The target is a RidA family protein from Alphaproteobacteria. The site considered here is formed mostly by loops, with a small contribution from a helix.

Target sequence: MGGMMREVVTTPDAPASTSPVALGTRGGGMVFVSGQMPRDPATGLIPPDGAEQARLSMQHCLAILKAAGSGPDKVLMAWVYVTDLAVKPAVNAVFRDTFGDRPVARNMVAVSDIGDAALVEISLIALA

The starting design is an 83-residue minibinder: MEEKFSLEEMQKKLEQLIRKFLKEFKKENDPSKYSFSEALRMFYKYLRENDGNLGISEFSSEEYRKLQKFLIELFKELWEELQ

All structures and changes in binding described here are computed, and none has been checked by experiment. Mutations are always in the binder, and each design is compared with its parent, the best design so far.

## Design 1

Arg48Tyr + Asn53Met + Arg65Leu alters helix 2, the following loop and helix 3. The starting design has no reliable bound position, so the old residues' contacts are unknown. Were the binder to take on these mutations, the predicted result would be a loss of binding. The more hydrophobic variant cannot be placed reliably either, leaving the loss unexplained.

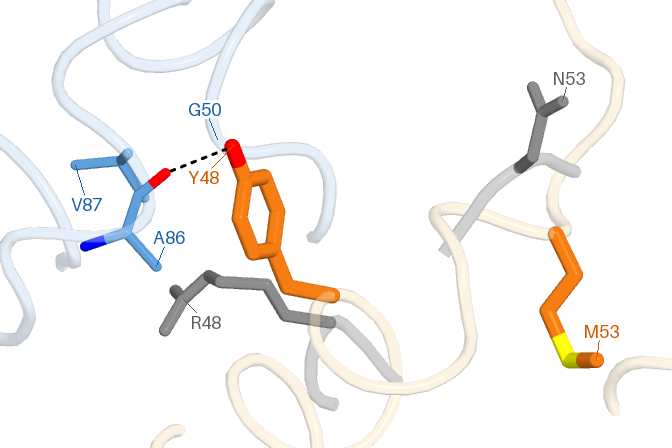
Arg48Tyr + Asn53Met near target Gly50, Ala86 and Val87, with the parent overlaid on the new pose (old side chains gray, new ones orange, target residues blue). Dashes in these pictures mark polar contacts in a single prediction; the discussion ignores those that don't recur across predictions.

## Design 2

Asn53Phe + Leu71Asp puts a ring in the loop and a charge in helix 3, again with no known contacts to replace. Set beside the parent, the variant is predicted to bind more weakly. Its placement remains uncertain, so contacts offer no explanation.

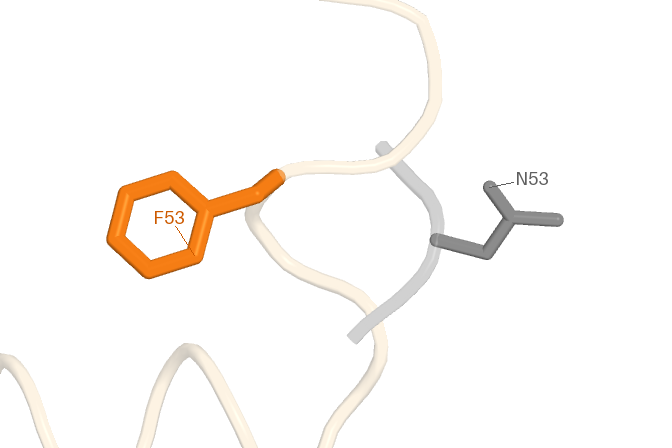
Asn53Phe, with the parent overlaid on the new pose and no target residue near enough to draw.

## Design 3

Arg41Ile + Arg65Ser replaces arginines in helices 2 and 3 whose contacts are unknown. Against the parent, the pair likely wins on predicted binding, and it is carried forward. The binder now docks convincingly: Ile41 rests against target Pro48 and Asp49, and Ser65 hydrogen-bonds to target Asp116. A nonpolar side chain suits a proline ring and a hydroxyl suits a carboxylate, so either mutation could contribute.

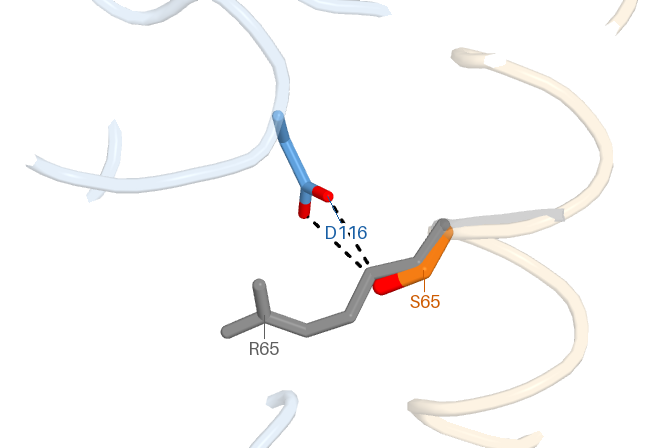
Arg65Ser beside target Asp116, with the parent overlaid on the new pose.

## Design 4

Gly55Asn + Ser61Leu changes a loop glycine that grazes target Ala42 and a helix 3 serine that lies against target Thr18, hydrogen-bonding to its backbone. Introduced into the parent, the pair produces a computed loss in binding. Docking becomes uncertain, perhaps because leucine lacks the hydroxyl or because the loop needs glycine's flexibility.

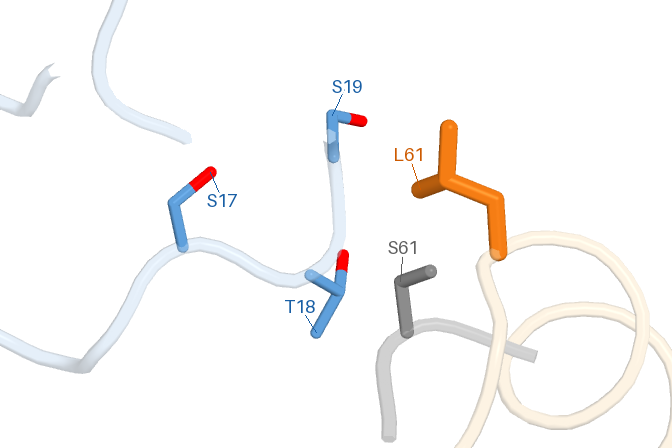
Ser61Leu beside target Ser17, Thr18 and Ser19.

## Design 5

In Leu47Lys + Leu54Phe + Leu71Ala, the old residues at 47 (helix 2) and 71 (helix 3) brush target Leu45, while loop residue 54 contacts target Thr43. With the parent as the baseline, the combination greatly lowers predicted affinity. No dependable complex emerges. The leucines may support both fold and interface, but their effects cannot be separated here.

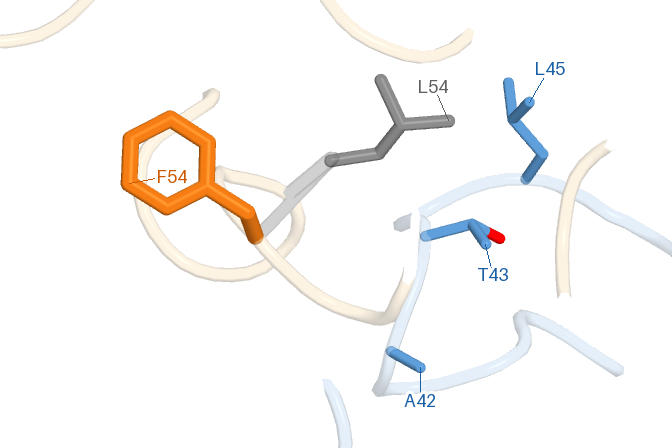
Leu54Phe, overlaid on the parent's pose, near target Ala42, Thr43 and Leu45.

## Design 6

Tyr44Gln replaces a helix 2 tyrosine that hydrogen-bonds to target Asp40 and Thr43 and lies against target Pro47 and Pro48. Applied to this binder, it is expected to yield a far looser complex. The variant has no clear bound position. Glutamine can form hydrogen bonds, but probably cannot match the ring's reach and packing surface.

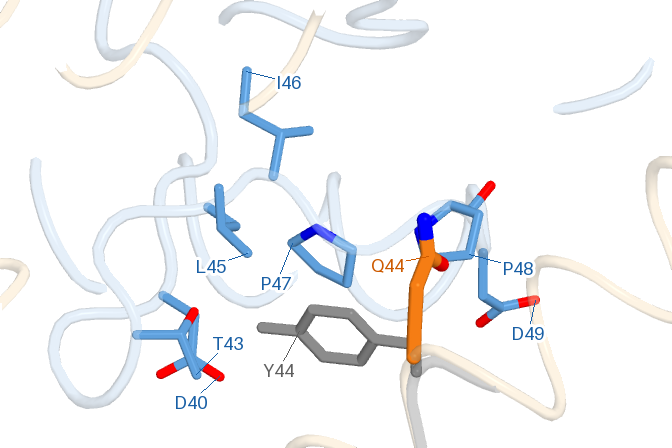
Tyr44Gln, overlaid on the parent's pose, among target Asp40, Thr43, Pro47 and Pro48.

## Design 7

Leu54Glu changes only the loop leucine that rests on target Thr43. Were the parent to adopt it, modelled binding would weaken. Placement is again unreliable. A carboxylate is costly to shield from water and probably substitutes poorly for this nonpolar contact.

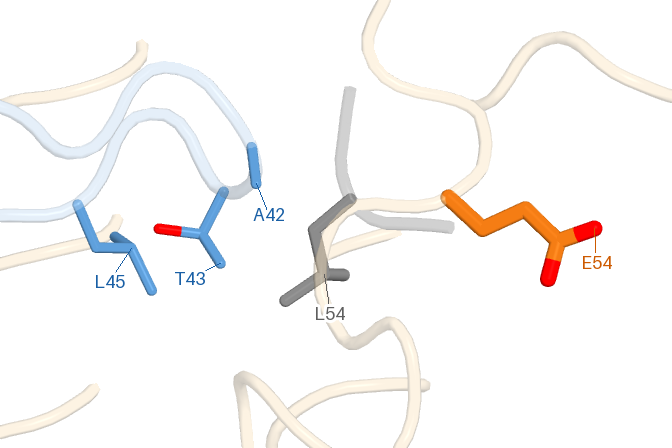
Leu54Glu, overlaid on the parent's pose, near target Ala42, Thr43 and Leu45.

## Design 8

Tyr64Leu replaces a helix 3 ring lying against target Arg39 and Gly44. Compared with the parent, the variant is predicted to bind far more tightly, and it becomes the new parent.

Leu64 keeps the contact with target Gly44. Binder Tyr44 now reaches target Leu45, and binder Ser57 meets target Thr43, adding a hydrogen bond between backbones. Binder Arg48 loses its salt bridge to target Glu52, and binder Leu67 leaves target Leu45. The smaller side chain may let the binder settle better against this target loop.

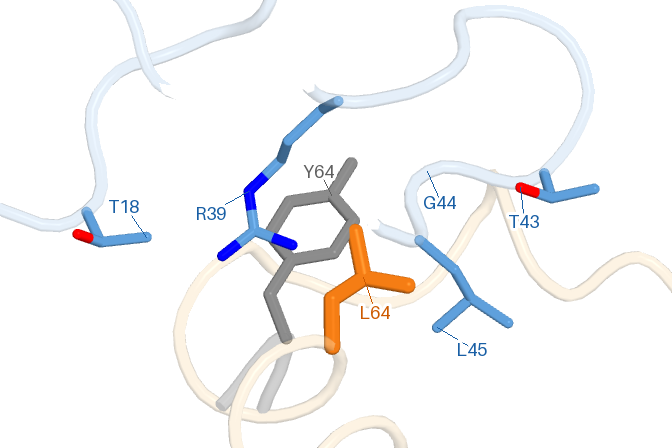
Tyr64Leu near target Arg39, Thr43, Gly44 and Leu45.

## Design 9

Ser37Arg + Ile56Val + Ser61Asp changes a helix 2 serine with no lasting target contact, a loop isoleucine against target Leu45, and the helix 3 serine against target Thr18. Against the parent, this set likely wins on computed binding, and all three mutations are kept.

Arg37 hydrogen-bonds to the backbone of target Pro48 and touches target Leu119, while Val56 only skims target Thr43 and Gly44. Asp61 hydrogen-bonds to target Ser17 and Ser19 and to the backbone of target Thr18 and Ser19. Elsewhere, binder Arg48 regains target Glu52, binder Leu54 and Ser60 meet target Leu45 and Thr18 respectively, and binder Ser57 releases target Thr43. A loop rich in hydroxyls and backbone amides plausibly suits aspartate, although its contribution is not isolated.

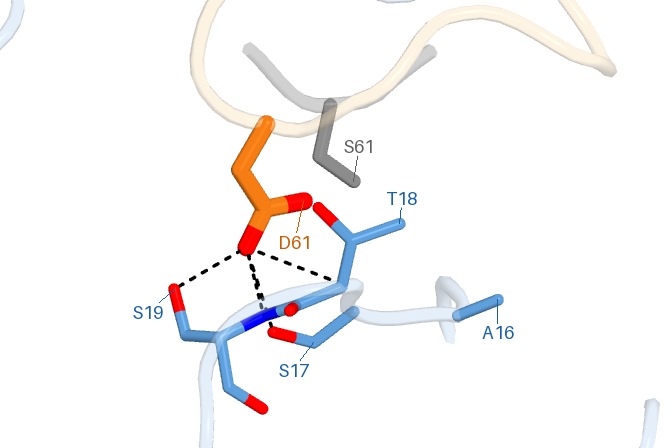
Ser61Asp beside target Ala16, Ser17, Thr18 and Ser19.

## Design 10

Leu71Phe enlarges a helix 3 residue that just reaches target Leu45. Introduced into the parent, it produces essentially no change in predicted binding and is not kept. Phe71 contacts target Leu45 more fully, but binder Leu54 loses that partner. Other contacts also come and go, so gains and losses may cancel.

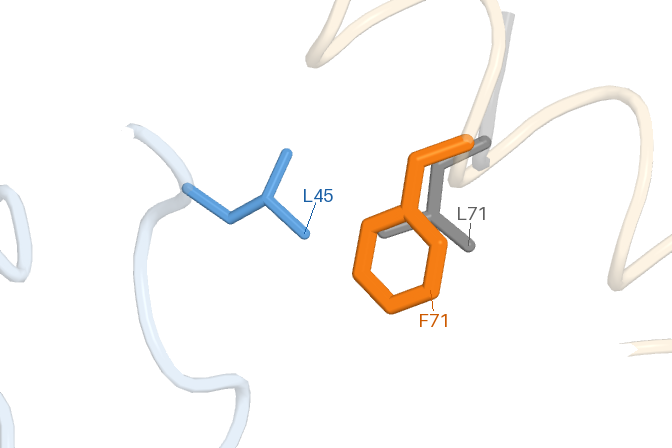
Leu71Phe beside target Leu45.

## Design 11

Arg48Lys alters the helix 2 residue that forms salt bridges with target Asp40 and Glu52. With the parent as the baseline, it keeps modelled affinity about level, and arginine stays. Lysine pairs only with target Asp40, suggesting that the bridge to Glu52 adds little.

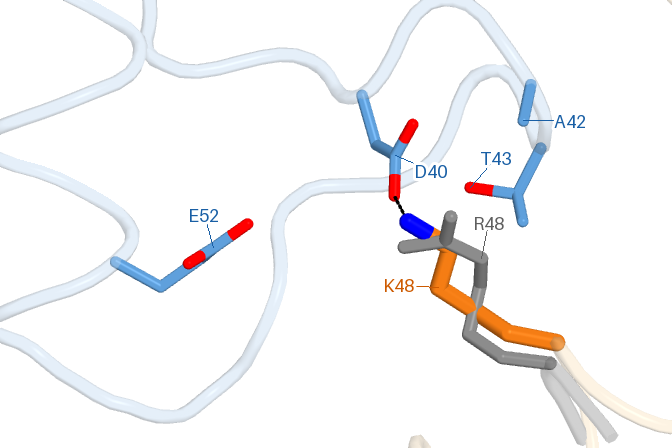
Arg48Lys near target Asp40 and Glu52.

## Design 12

Arg37Gln + Leu40Val + Ser60Pro changes the arginine contacting target Pro48 and Leu119, a helix 2 leucine against target Pro48, and a loop serine against target Thr18. Applied together, these yield a much looser predicted binder.

Gln37 and Val40 still engage target Pro48, but the Leu119 contact disappears and Pro60 only grazes target Thr18. Binder Tyr44, Leu64 and Ile72 also lose some packing. Proline might distort the approach to helix 3, or valine might destabilize helix 2, but no single cause is established.

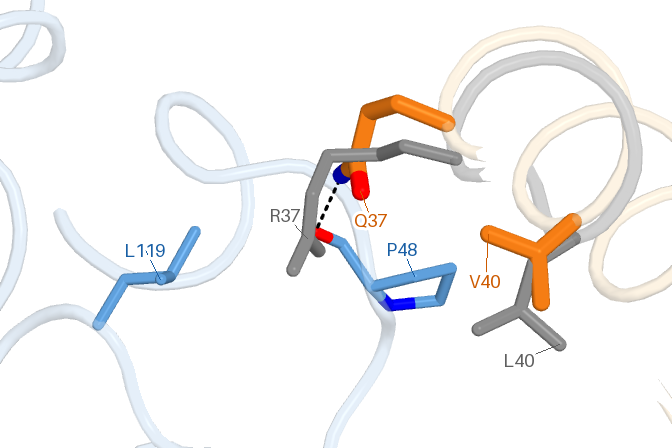
Arg37Gln + Leu40Val near target Pro48 and Leu119.

## Design 13

Ile41Lys + Tyr44Ile + Leu64Trp replaces the isoleucine against target Pro48 and Asp49, the tyrosine bonded to target Asp40 and Thr43, and the leucine now touching target Arg39 and Gly44. Were the binder to take on all three, the expected result would be a large loss of binding. No reliable docking remains. Removing the tyrosine and restoring bulk at 64 are both plausible causes, given designs 6 and 8.

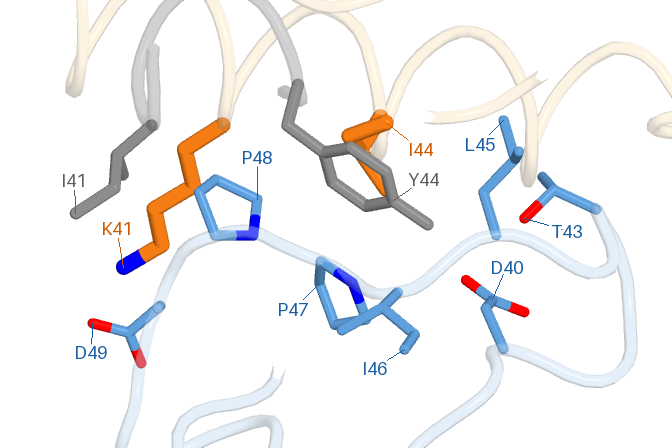
Ile41Lys + Tyr44Ile, overlaid on the parent's pose, near target Asp40, Thr43, Pro48 and Asp49.

## Design 14

Gly52Val + Gln68Asn + Leu71Phe involves a loop glycine skimming target Ala42 and Thr43, a helix 3 glutamine, and the leucine near target Leu45. The glutamine touches target Ile46 and Asp116 and hydrogen-bonds to the Ile46 backbone. Relative to the parent, the variant is predicted to bind far more weakly.

Val52 remains peripheral, Asn68 bonds to the backbone of target Gly44 and Ile46, and both Asn68 and Phe71 contact target Leu45. Binder Tyr44 loses its hydrogen bond to target Thr43, and binder Arg48 its bridge to target Asp40. Since Leu71Phe alone is about neutral, a stiffer loop or shorter amide may be shifting the interface.

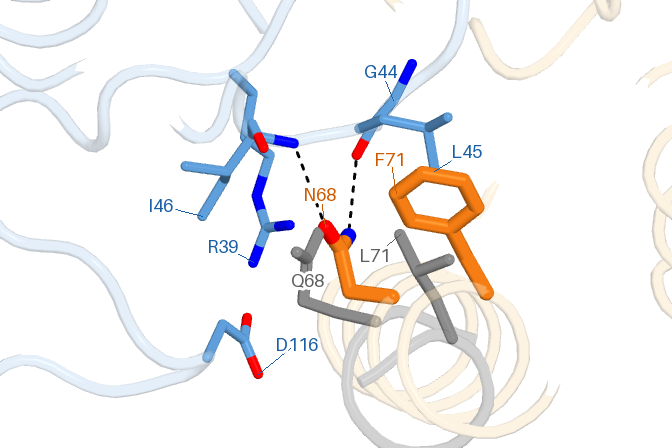
Gln68Asn + Leu71Phe near target Gly44, Leu45, Ile46 and Asp116.

## Design 15

Leu47Met + Arg48Lys changes helix 2 neighbors, the first grazing target Thr43 and Leu45, the second pairing with target Asp40 and Glu52. Against the parent, the pair likely ties on predicted binding and is set aside. Met47 sits more firmly against target Thr43 and Leu45, and Lys48 contacts target Asp40 and Thr43. These gains may offset losing the Glu52 bridge and the contact between binder Tyr44 and target Leu45.

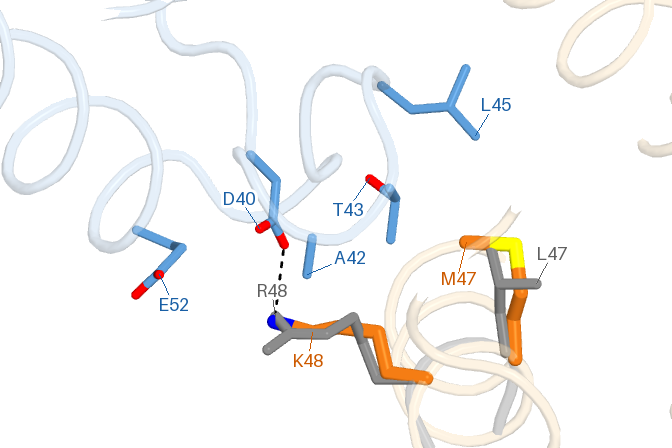
Leu47Met + Arg48Lys near target Asp40, Thr43, Leu45 and Glu52.

## Design 16

Glu2Ala + Leu40Ser changes an N-terminal loop residue with no persistent target contact and the leucine against target Pro48. Introduced into the parent, the pair leaves computed binding about unchanged and is not retained. Ala2 remains uninvolved, and Ser40 still touches target Pro48. Binder Arg37, Tyr44 and Ile72 lose the same packing as in design 12, so those losses alone probably do not explain that earlier result.

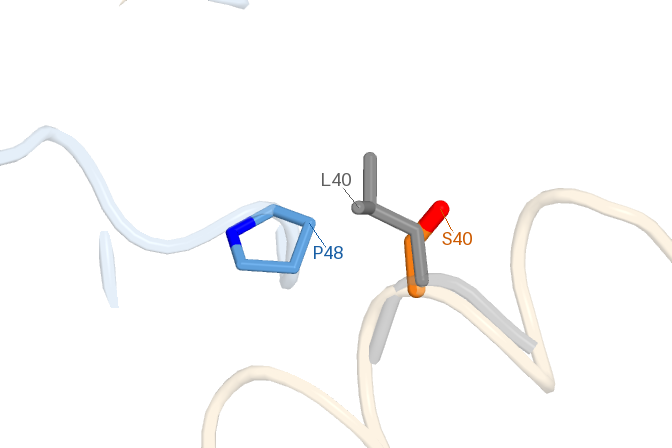
Leu40Ser beside target Pro48.

## Design 17

Leu47Ser shrinks the helix 2 leucine that lightly contacts target Thr43 and Leu45. With the parent as the baseline, it lowers predicted affinity. Ser47 makes no lasting target contact, and binder Tyr44 leaves target Leu45, as it also does in neutral designs. Since methionine is tolerated here while serine and the lysine-containing design fare worse, nonpolar bulk probably supports the local structure.

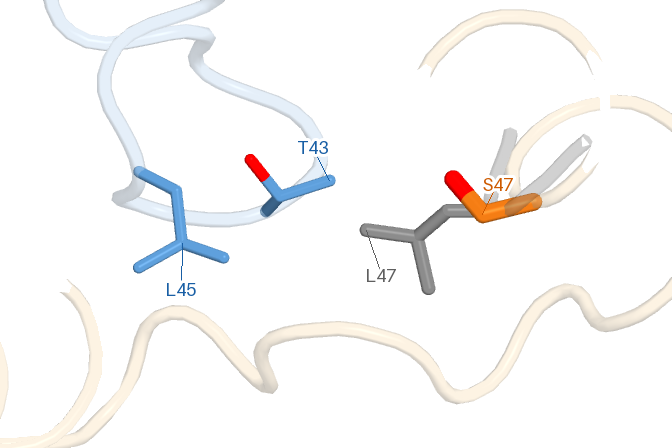
Leu47Ser near target Thr43 and Leu45.

## What the target wants

The best overall is design 9, predicted to bind far better than the start. It carries Ser37Arg + Arg41Ile + Ile56Val + Ser61Asp + Tyr64Leu + Arg65Ser.

Final sequence: MEEKFSLEEMQKKLEQLIRKFLKEFKKENDPSKYSFREALIMFYKYLRENDGNLGVSEFSDEELSKLQKFLIELFKELWEELQ

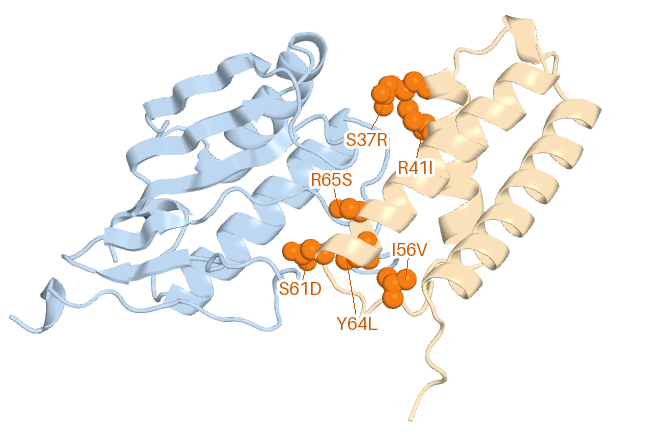
The final complex, with the target pale blue, the binder pale orange and side chains that differ from the start as orange spheres.

The predictions favor a binder whose helices 2 and 3 hold the target loop from Arg39 to Asp49. Single mutations give the clearest evidence: tyrosine at binder position 44 for both packing and hydrogen bonding, leucine rather than tyrosine at 64, and nonpolar side chains such as leucine at 47 and 54.

Grouped mutations also support binder Ile41 and Arg37 near target Pro48, Asp61 against target Ser17 to Ser19, Ser65 at target Asp116, and Gln68 at target Ile46. Either arginine or lysine at binder position 48 can pair with target Asp40, and extra bulk at 71 brings no predicted gain.

The predictions disfavor removing the binder's Tyr44 ring, placing a large aromatic at 64, or making 47 or 54 polar. Less certainly, they also argue against replacing the binder's loop glycines or putting proline at 60.